The target was a rubredoxin-like domain-containing protein from an Armatimonadota bacterium.

Target sequence: MAFSRLYACDACEMGEALLTFAETWGADSKESAPSPYPGYGNVQGLFNRLWCPSCRRVQPWILLRLQPPAAHAVVAYAEAQRLGLTGYETGICMECRGTLSISAEDEPCPICDAGKLRLIGEWEDGI

Starting binder sequence: DDEQELRDLLEELRRRMEARLEEIEERAGDRAAGPGPYVIRLRDGRLTVHRGVIQFPEGVPIPPDVRAAADRLRAAMRRIALRRWRALRRR

Predicted starting complex, target first:
Amino acid sequence: MAFSRLYACDACEMGEALLTFAETWGADSKESAPSPYPGYGNVQGLFNRLWCPSCRRVQPWILLRLQPPAAHAVVAYAEAQRLGLTGYETGICMECRGTLSISAEDEPCPICDAGKLRLIGEWEDGI
Amino acid sequence: DDEQELRDLLEELRRRMEARLEEIEERAGDRAAGPGPYVIRLRDGRLTVHRGVIQFPEGVPIPPDVRAAADRLRAAMRRIALRRWRALRRR
């Protein structure tokens, strides 16, 4: 079940970050889909979009890669459950190699130097 | 008003799911779980939408009209959250 958290800057109108957890990729298709990572080719599975404090932006992280060809959203979530994945696993930023965060709360705004990000909404995306 | 918009979009998603229910059950041999009750919370510039499980049986693709209804709901949640937050900051 995909989950989203939206953060917005408390000082400007441009700063925001949308984090997602256990978002499906390539699910419900017999064909794999392009990876959200440059250079990773086609993948099927689950990924998170997490906050990188060093880069001050959202970065993808592959939570679970399914073996082709018949990946499906139901299969991806069942496999995650079998492996004991919570969907809130952290990761490594592909750009700076720093640890990604599952929260952007109180982080410096990616656009302005004055504001901080605040959680303003969260919802389940379970399709 | 914002809550009514979200409830209308949730109801539309439910209707699309139900319209597809017979086809889904025939393919899967089991009944698909439809949208459950939703809890919408608005407090201090924060929007929280909590919904029941929506699952399609293995091998059943999500119908395009169901996906479109879900996408409209997601877009509305984001738009409402940002608008309310920005309005609160201006006060």

All structures and outcomes were computed rather than measured, with each effect judged by comparing predicted interfaces.

## Design 1

The starting binder, the initial parent, received Val49Arg + Glu58Leu + Arg74Tyr. Val49 had paired through its backbone with target Glu122, Glu58 had grazed target His72 and Val74, and Arg74 had formed a salt bridge with target Asp125. A large loss in binding was predicted, with no reliable complex. Tyrosine cannot supply arginine's positive charge, which may have contributed, and the parent was kept.

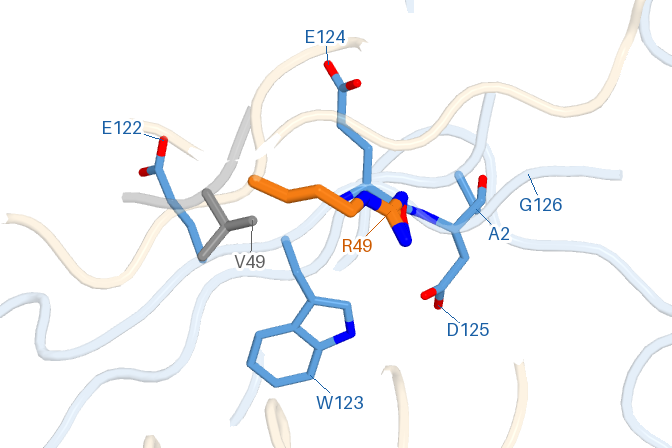
Val49Arg near target Glu122, Trp123 and Glu124, with the old side chain gray, the new one orange and target residues blue. Dashes in these pictures mark polar contacts in a single prediction; the text counts only contacts that most of the models share.

## Design 2

In Arg27Glu + Arg43Asp + Glu58Ala, neither arginine had made lasting contact with the target, while Glu58 had lain at the edge of target His72 and Val74. This design was a better predicted binder and became the parent. The new acidic residues stayed off the interface, Ala58 brushed target Val75, and binder Val53 lost its packing on target Met1. These contacts did not explain the gain.

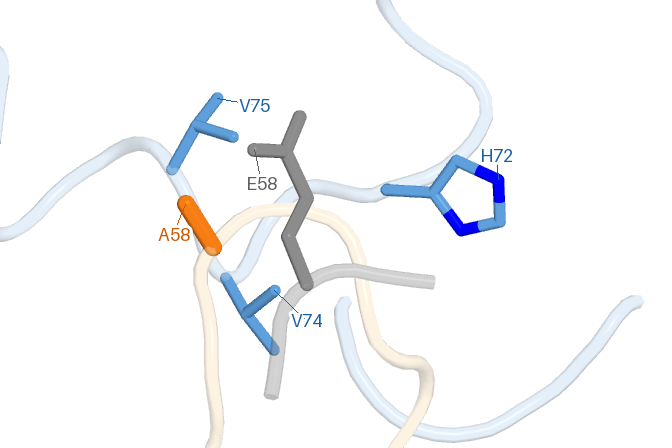
Glu58Ala beside target His72, Val74 and Val75.

## Design 3

Met17Arg + Arg67Lys + Ala81Asp altered a methionine grazing target Ile127, an arginine salt-bridged to target Asp28 and an alanine close to target Leu6 and Ile120. The mutations were expected to hurt greatly and were dropped. The binder could not be placed with confidence, possibly because Asp81 brought a charge against hydrophobic side chains.

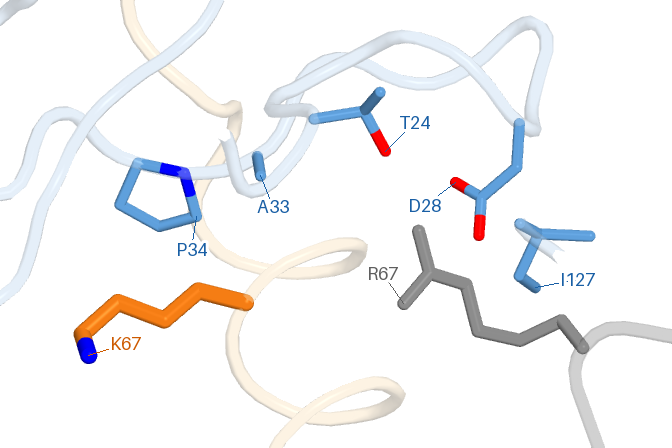
Arg67Lys, overlaid on the parent's pose, near target Asp28 and Ile127.

## Design 4

Thr48His + Ala58Trp + Val60Met replaced light contacts: Thr48 with target Glu122, Ala58 with target Val75, and Val60 with target His72 and Val74. The result was expected to be a weaker binder, so the parent stood. His48 hydrogen-bonded to target Glu122 and Trp58 packed against target Ala78, but Met60 made no lasting contact. The binder's loop may have accommodated the larger side chains poorly despite the added contacts.

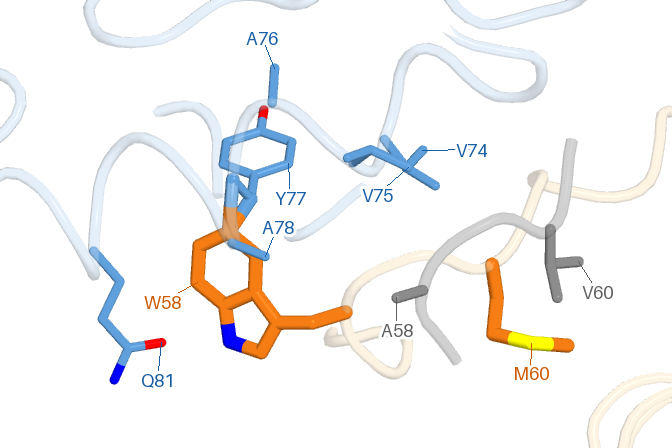
Ala58Trp + Val60Met near target Val74, Val75 and Ala78.

## Design 5

Before Pro61Ala + Arg74Lys + Arg89Glu, Pro61 had rested on target His72 and Arg74 had paired with target Asp125. Arg89 had hydrogen-bonded to the backbone of target Cys9 and Cys12 and packed on Asp10. The set was predicted to impair binding severely, gave no dependable pose and was discarded. Glutamate cannot donate those hydrogen bonds and might be repelled by target Asp10.

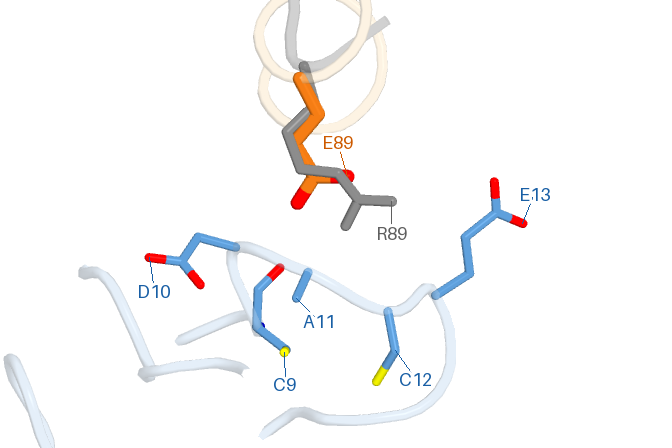
Arg89Glu, overlaid on the parent's pose, beside the target loop from Cys9 to Glu13.

## Design 6

Leu47Ala + Met77Val + Leu82Glu changed a strand residue backbone-paired with target Ile120 and Glu122, along with helix residues packed on target Trp123 (Met77) and on Leu6 and Ile120 (Leu82). This was a far poorer predicted binder and was not retained. No convincing complex emerged, plausibly because shrinking two hydrophobic side chains and charging a third undermined the nonpolar packing.

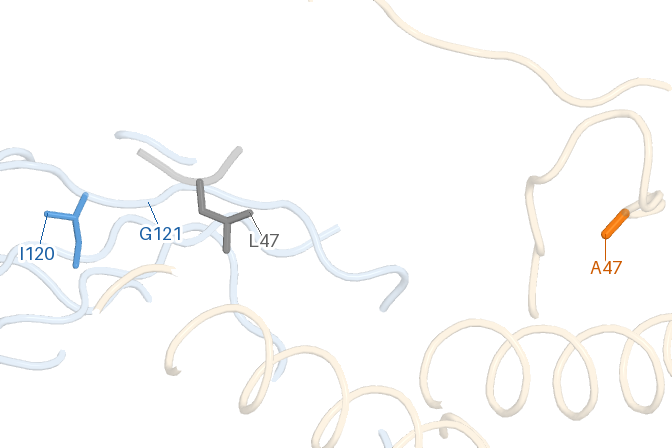
Leu47Ala, overlaid on the parent's pose, beside target Ile120 and Gly121.

## Design 7

In Leu13Ser + Val49Phe + Arg51Ser, Leu13 had lacked stable target contacts, Val49 had been backbone-paired with target Glu122 and Glu124, and Arg51 had skimmed target Glu124 and Gly126. A predicted loss left the parent in place. Phe49 nevertheless kept the pairing and packed on target Trp123, Ser51 hydrogen-bonded to the backbone of target Glu124 and Gly126, and binder Val53 regained target Met1. The contacts did not account for the loss, though Ser13 may have weakened the binder's own packing.

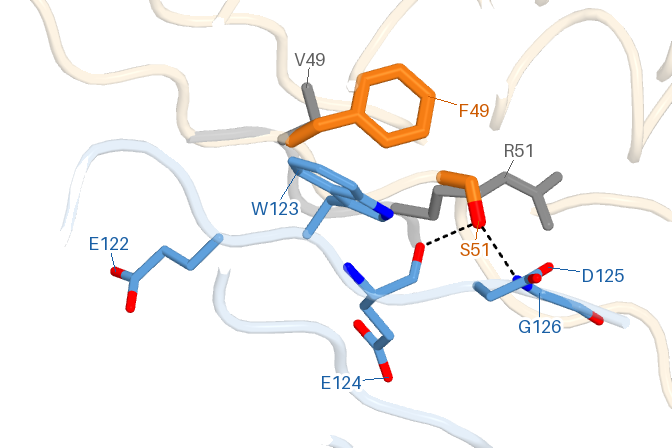
Val49Phe + Arg51Ser along target Glu122 to Gly126.

## Design 8

Ile62Val + Arg74Tyr + Arg78Asn affected an isoleucine packed on target Val74 and Ile127, and arginines salt-bridged to target Asp125 and Glu16, respectively. The design was expected to be a much weaker binder and was set aside. Its placement was uncertain, and removing both positive charges from an acidic surface was a likely cause.

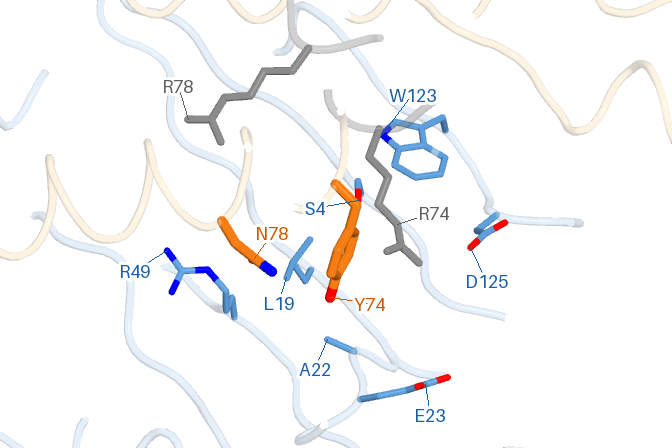
Arg74Tyr + Arg78Asn with target residues including Trp123 and Asp125.

## Design 9

Pro61Gln + Ala81Tyr + Arg89Ile replaced the proline on target His72, the alanine near target Leu6 and Ile120, and the arginine bound to the target's Cys9–Cys12 loop. The predicted loss was large, no pose was trustworthy, and the parent remained. Tyrosine may have crowded position 81, while isoleucine offers no side-chain hydrogen bonds to the loop.

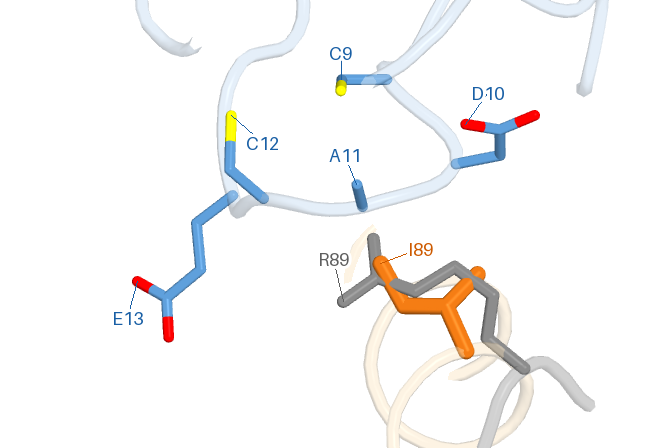
Arg89Ile beside target Cys9, Asp10 and Cys12.

## Design 10

For Leu13Val + Ile54Trp + Arg89Gly, Leu13 had made no persistent target contact, Ile54 had just reached target Met1, and Arg89 had held the target's Cys9–Cys12 loop. The combination was expected to hurt considerably and was not adopted. Trp54 packed on target Ile127 and Val13 grazed it, while Gly89 lost hold of the target. The new packing apparently did not make up for the missing arginine, although no mutation was tested alone.

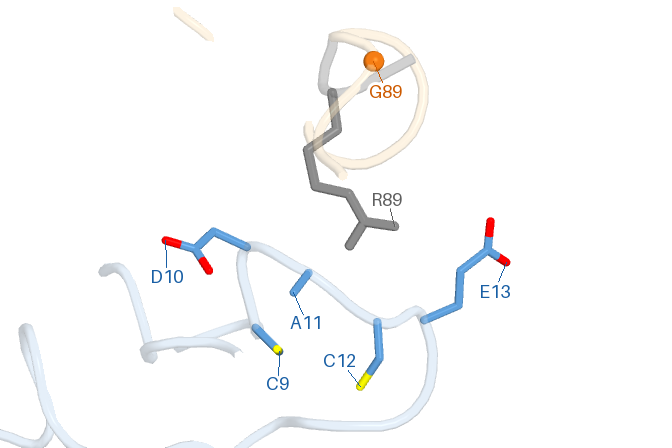
Arg89Gly next to target residues Cys9 to Glu13.

## Design 11

Val49Thr + Ala58Glu + Ile62Gln changed the valine paired with target Glu122 and Glu124, the alanine brushing target Val75, and the isoleucine packed on target Val74 and Ile127. A much poorer predicted binder resulted, with no well-defined pose, and the parent was unchanged. The starting binder had docked with Glu58, so the polar replacements at 49 and 62 were the likelier causes.

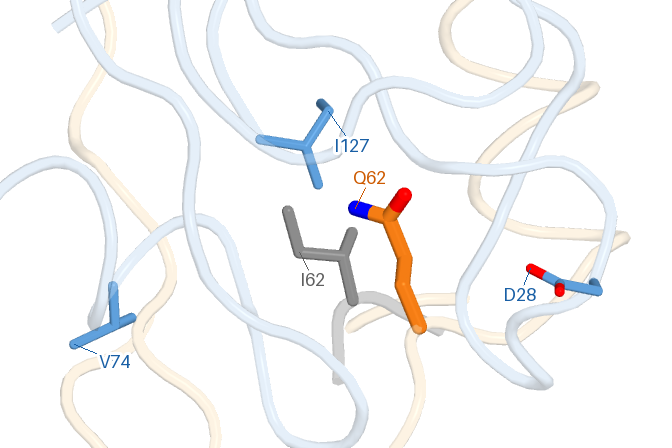
Ile62Gln among target Asp28, Val74 and Ile127.

## Design 12

Ahead of Arg67Lys + Leu82Tyr + Arg89Met, Arg67 had paired with target Asp28, Leu82 had packed on target Leu6 and Ile120, and Arg89 had bound the target's Cys9–Cys12 loop. These mutations were predicted to impair binding sharply and were dropped. Tyr82 extended its packing to target Ala8, but Lys67 disengaged and Met89 kept only the packing on target Asp10. Binder Arg86 also lost its hydrogen bond to the backbone of target Glu13. The lost polar contacts probably outweighed the added packing.

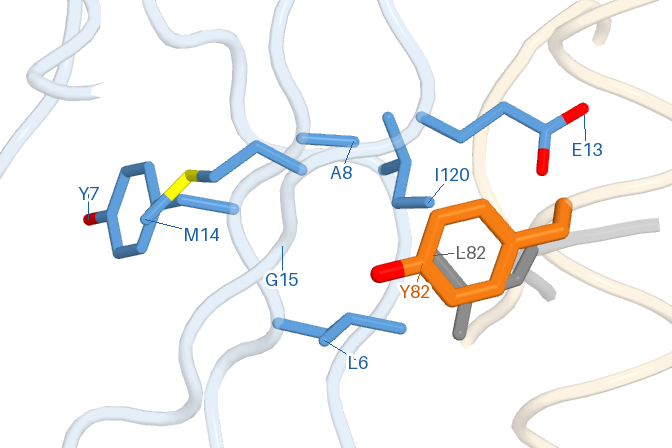
Leu82Tyr near target Leu6, Ala8 and Ile120.

## Design 13

Ile62Val + Met77Tyr + Arg78Asn altered the packing of Ile62 on target Val74 and Ile127, that of Met77 on target Trp123, and the salt bridge from Arg78 to target Glu16. This design was expected to be a far weaker binder and was not carried forward. It had no reliable pose, like Design 8, which shared Ile62Val + Arg78Asn. That pair was therefore suspect, particularly the loss of charge.

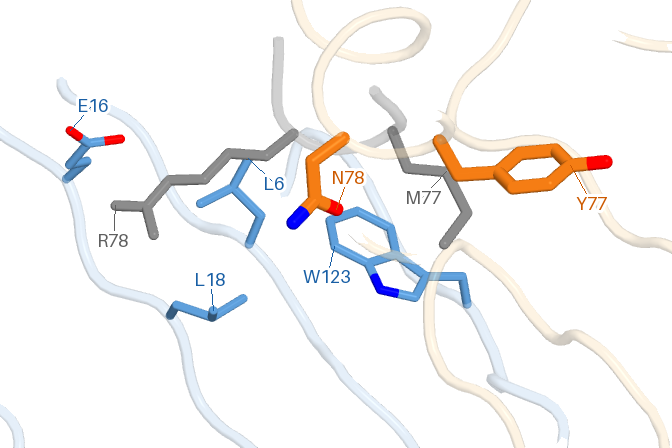
Met77Tyr + Arg78Asn, overlaid on the parent's pose, near target Glu16 and Trp123.

## Design 14

In Met17Gln + Gly34Glu + His50Arg, Met17 had grazed target Ile127, Gly34 had made no lasting target contact, and His50 had lightly touched target Phe3 and Glu124. The mutations were predicted to improve binding, and this design became the parent. Arg50 packed on target Phe3 and formed a salt bridge with Glu122, Gln17 brushed target Gly126, and Glu34 stayed clear. Binder Arg89 moved its hydrogen bonding from the backbone of target Cys9 and Cys12 to that of Asp10. Arginine's long, charged side chain plausibly suited the aromatic and acidic neighbors of position 50, but its contribution was not isolated.

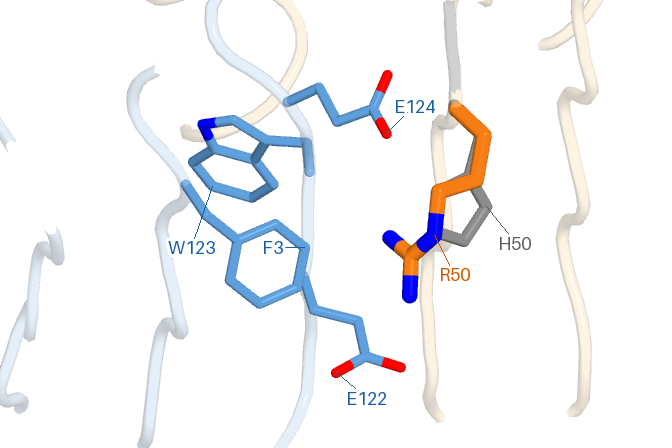
His50Arg beside target Phe3, Glu122 and Glu124.

## Design 15

Glu18Arg + Arg41His + Arg79Ser changed residues with no sustained target contact. Predicted binding was essentially unchanged, and the parent was kept. The new side chains also stayed off the interface. Binder Phe56 gained packing on target Ile127 while Arg50 lost its salt bridge to target Glu122, so either these changes offset each other or neither mattered much.

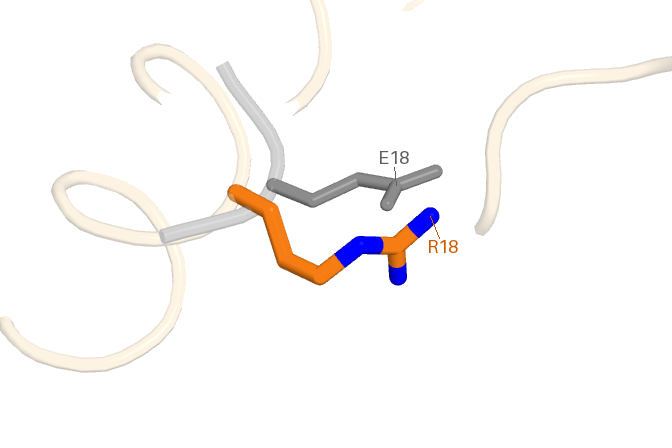
Glu18Arg, with no target residue close enough to be drawn.

## Design 16

Before Arg51Tyr + Arg67Glu + Ala81Phe, Arg51 had packed on target Glu124 and bonded to it through its backbone. In this parent, Arg67 had rested on target Ile127 and Ala81 on target Ile120. The outcome was a large predicted loss, and the parent stood.

The binder shifted, with Tyr51 reaching target Asp125, Glu67 meeting target Tyr37, and Phe81 packing on target Leu6, Ile120, Gly121 and Trp123. Binder Leu47 lost its backbone pairing with target Ile120, and Arg50 left target Phe3 and Glu122 for Glu124. The bulky Phe81 may have pried the paired strands apart.

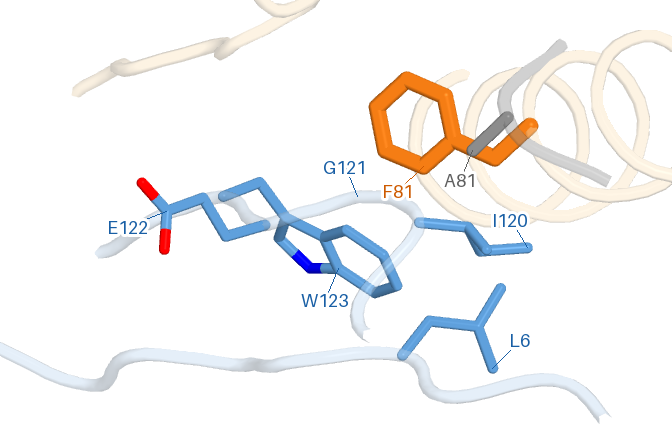
Ala81Phe among target Leu6, Ile120, Gly121 and Trp123.

## Design 17

In Glu11Arg + Val49Asn + Trp85Phe, Glu11 had lacked stable target contacts, while Val49 had paired with target Glu122 and Glu124 and packed on Trp123. Trp85 had packed on target Ala8, Asp10, Arg118 and Ile120 and hydrogen-bonded to the Cys9 backbone. The set was expected to hurt badly, yielded no credible complex and was discarded. Phenylalanine lacks tryptophan's hydrogen-bond donor and asparagine favors strands less than valine, so either could have been responsible.

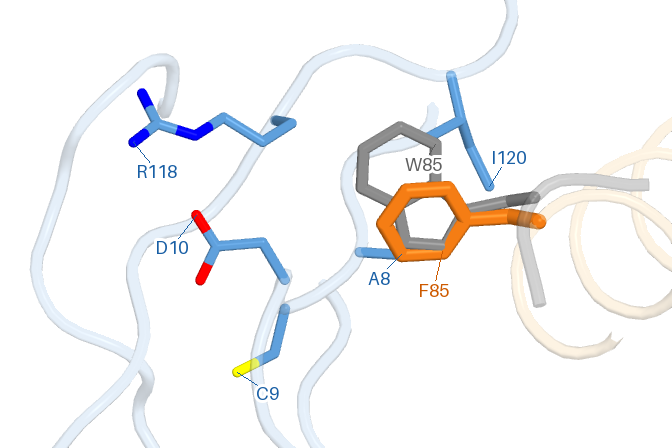
Trp85Phe near target Ala8, Cys9, Asp10, Arg118 and Ile120.

## Final design and target preferences

Design 14 was the best overall, carrying Met17Gln + Arg27Glu + Gly34Glu + Arg43Asp + His50Arg + Glu58Ala. It was a far better predicted binder than the start, with a confidently modelled interface.

Final binder sequence: DDEQELRDLLEELRRRQEARLEEIEEEAGDRAAEPGPYVIRLDDGRLTVRRGVIQFPAGVPIPPDVRAAADRLRAAMRRIALRRWRALRRR

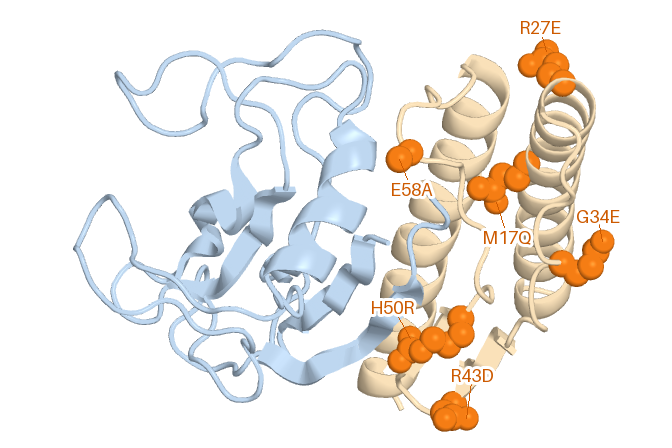
The final complex, with the target pale blue, the binder pale orange and side chains that differ from the start as orange spheres.

Because mutations came in groups, preferences at single positions remained inferences. The predictions favored a binder strand paired with target Ile120 to Glu124, with hydrophobic Leu47 and Val49 against target Trp123 and arginine at 50 near target Phe3 and Glu122. They also favored a helix with Met77, a small Ala81, Leu82 and Trp85 covering target Trp123, Ile120, Leu6 and Ala8. Binder Pro61 on target His72, with Ile62 and Arg67 on target Ile127, completed the packing.

Around this core, the predictions favored arginines facing acidic residues: binder Arg74 at target Asp125, Arg78 and Arg86 at Glu16, Arg90 at Glu13, and Arg89 at the Asp10 loop. Every design that replaced Arg67, Arg74, Arg78 or Arg89 showed a large predicted loss, even when lysine preserved the charge at 67 or 74. The predictions also disfavored bulk or charge at 81, polar side chains at 49 and 62, and enlarging peripheral residues at the expense of established contacts.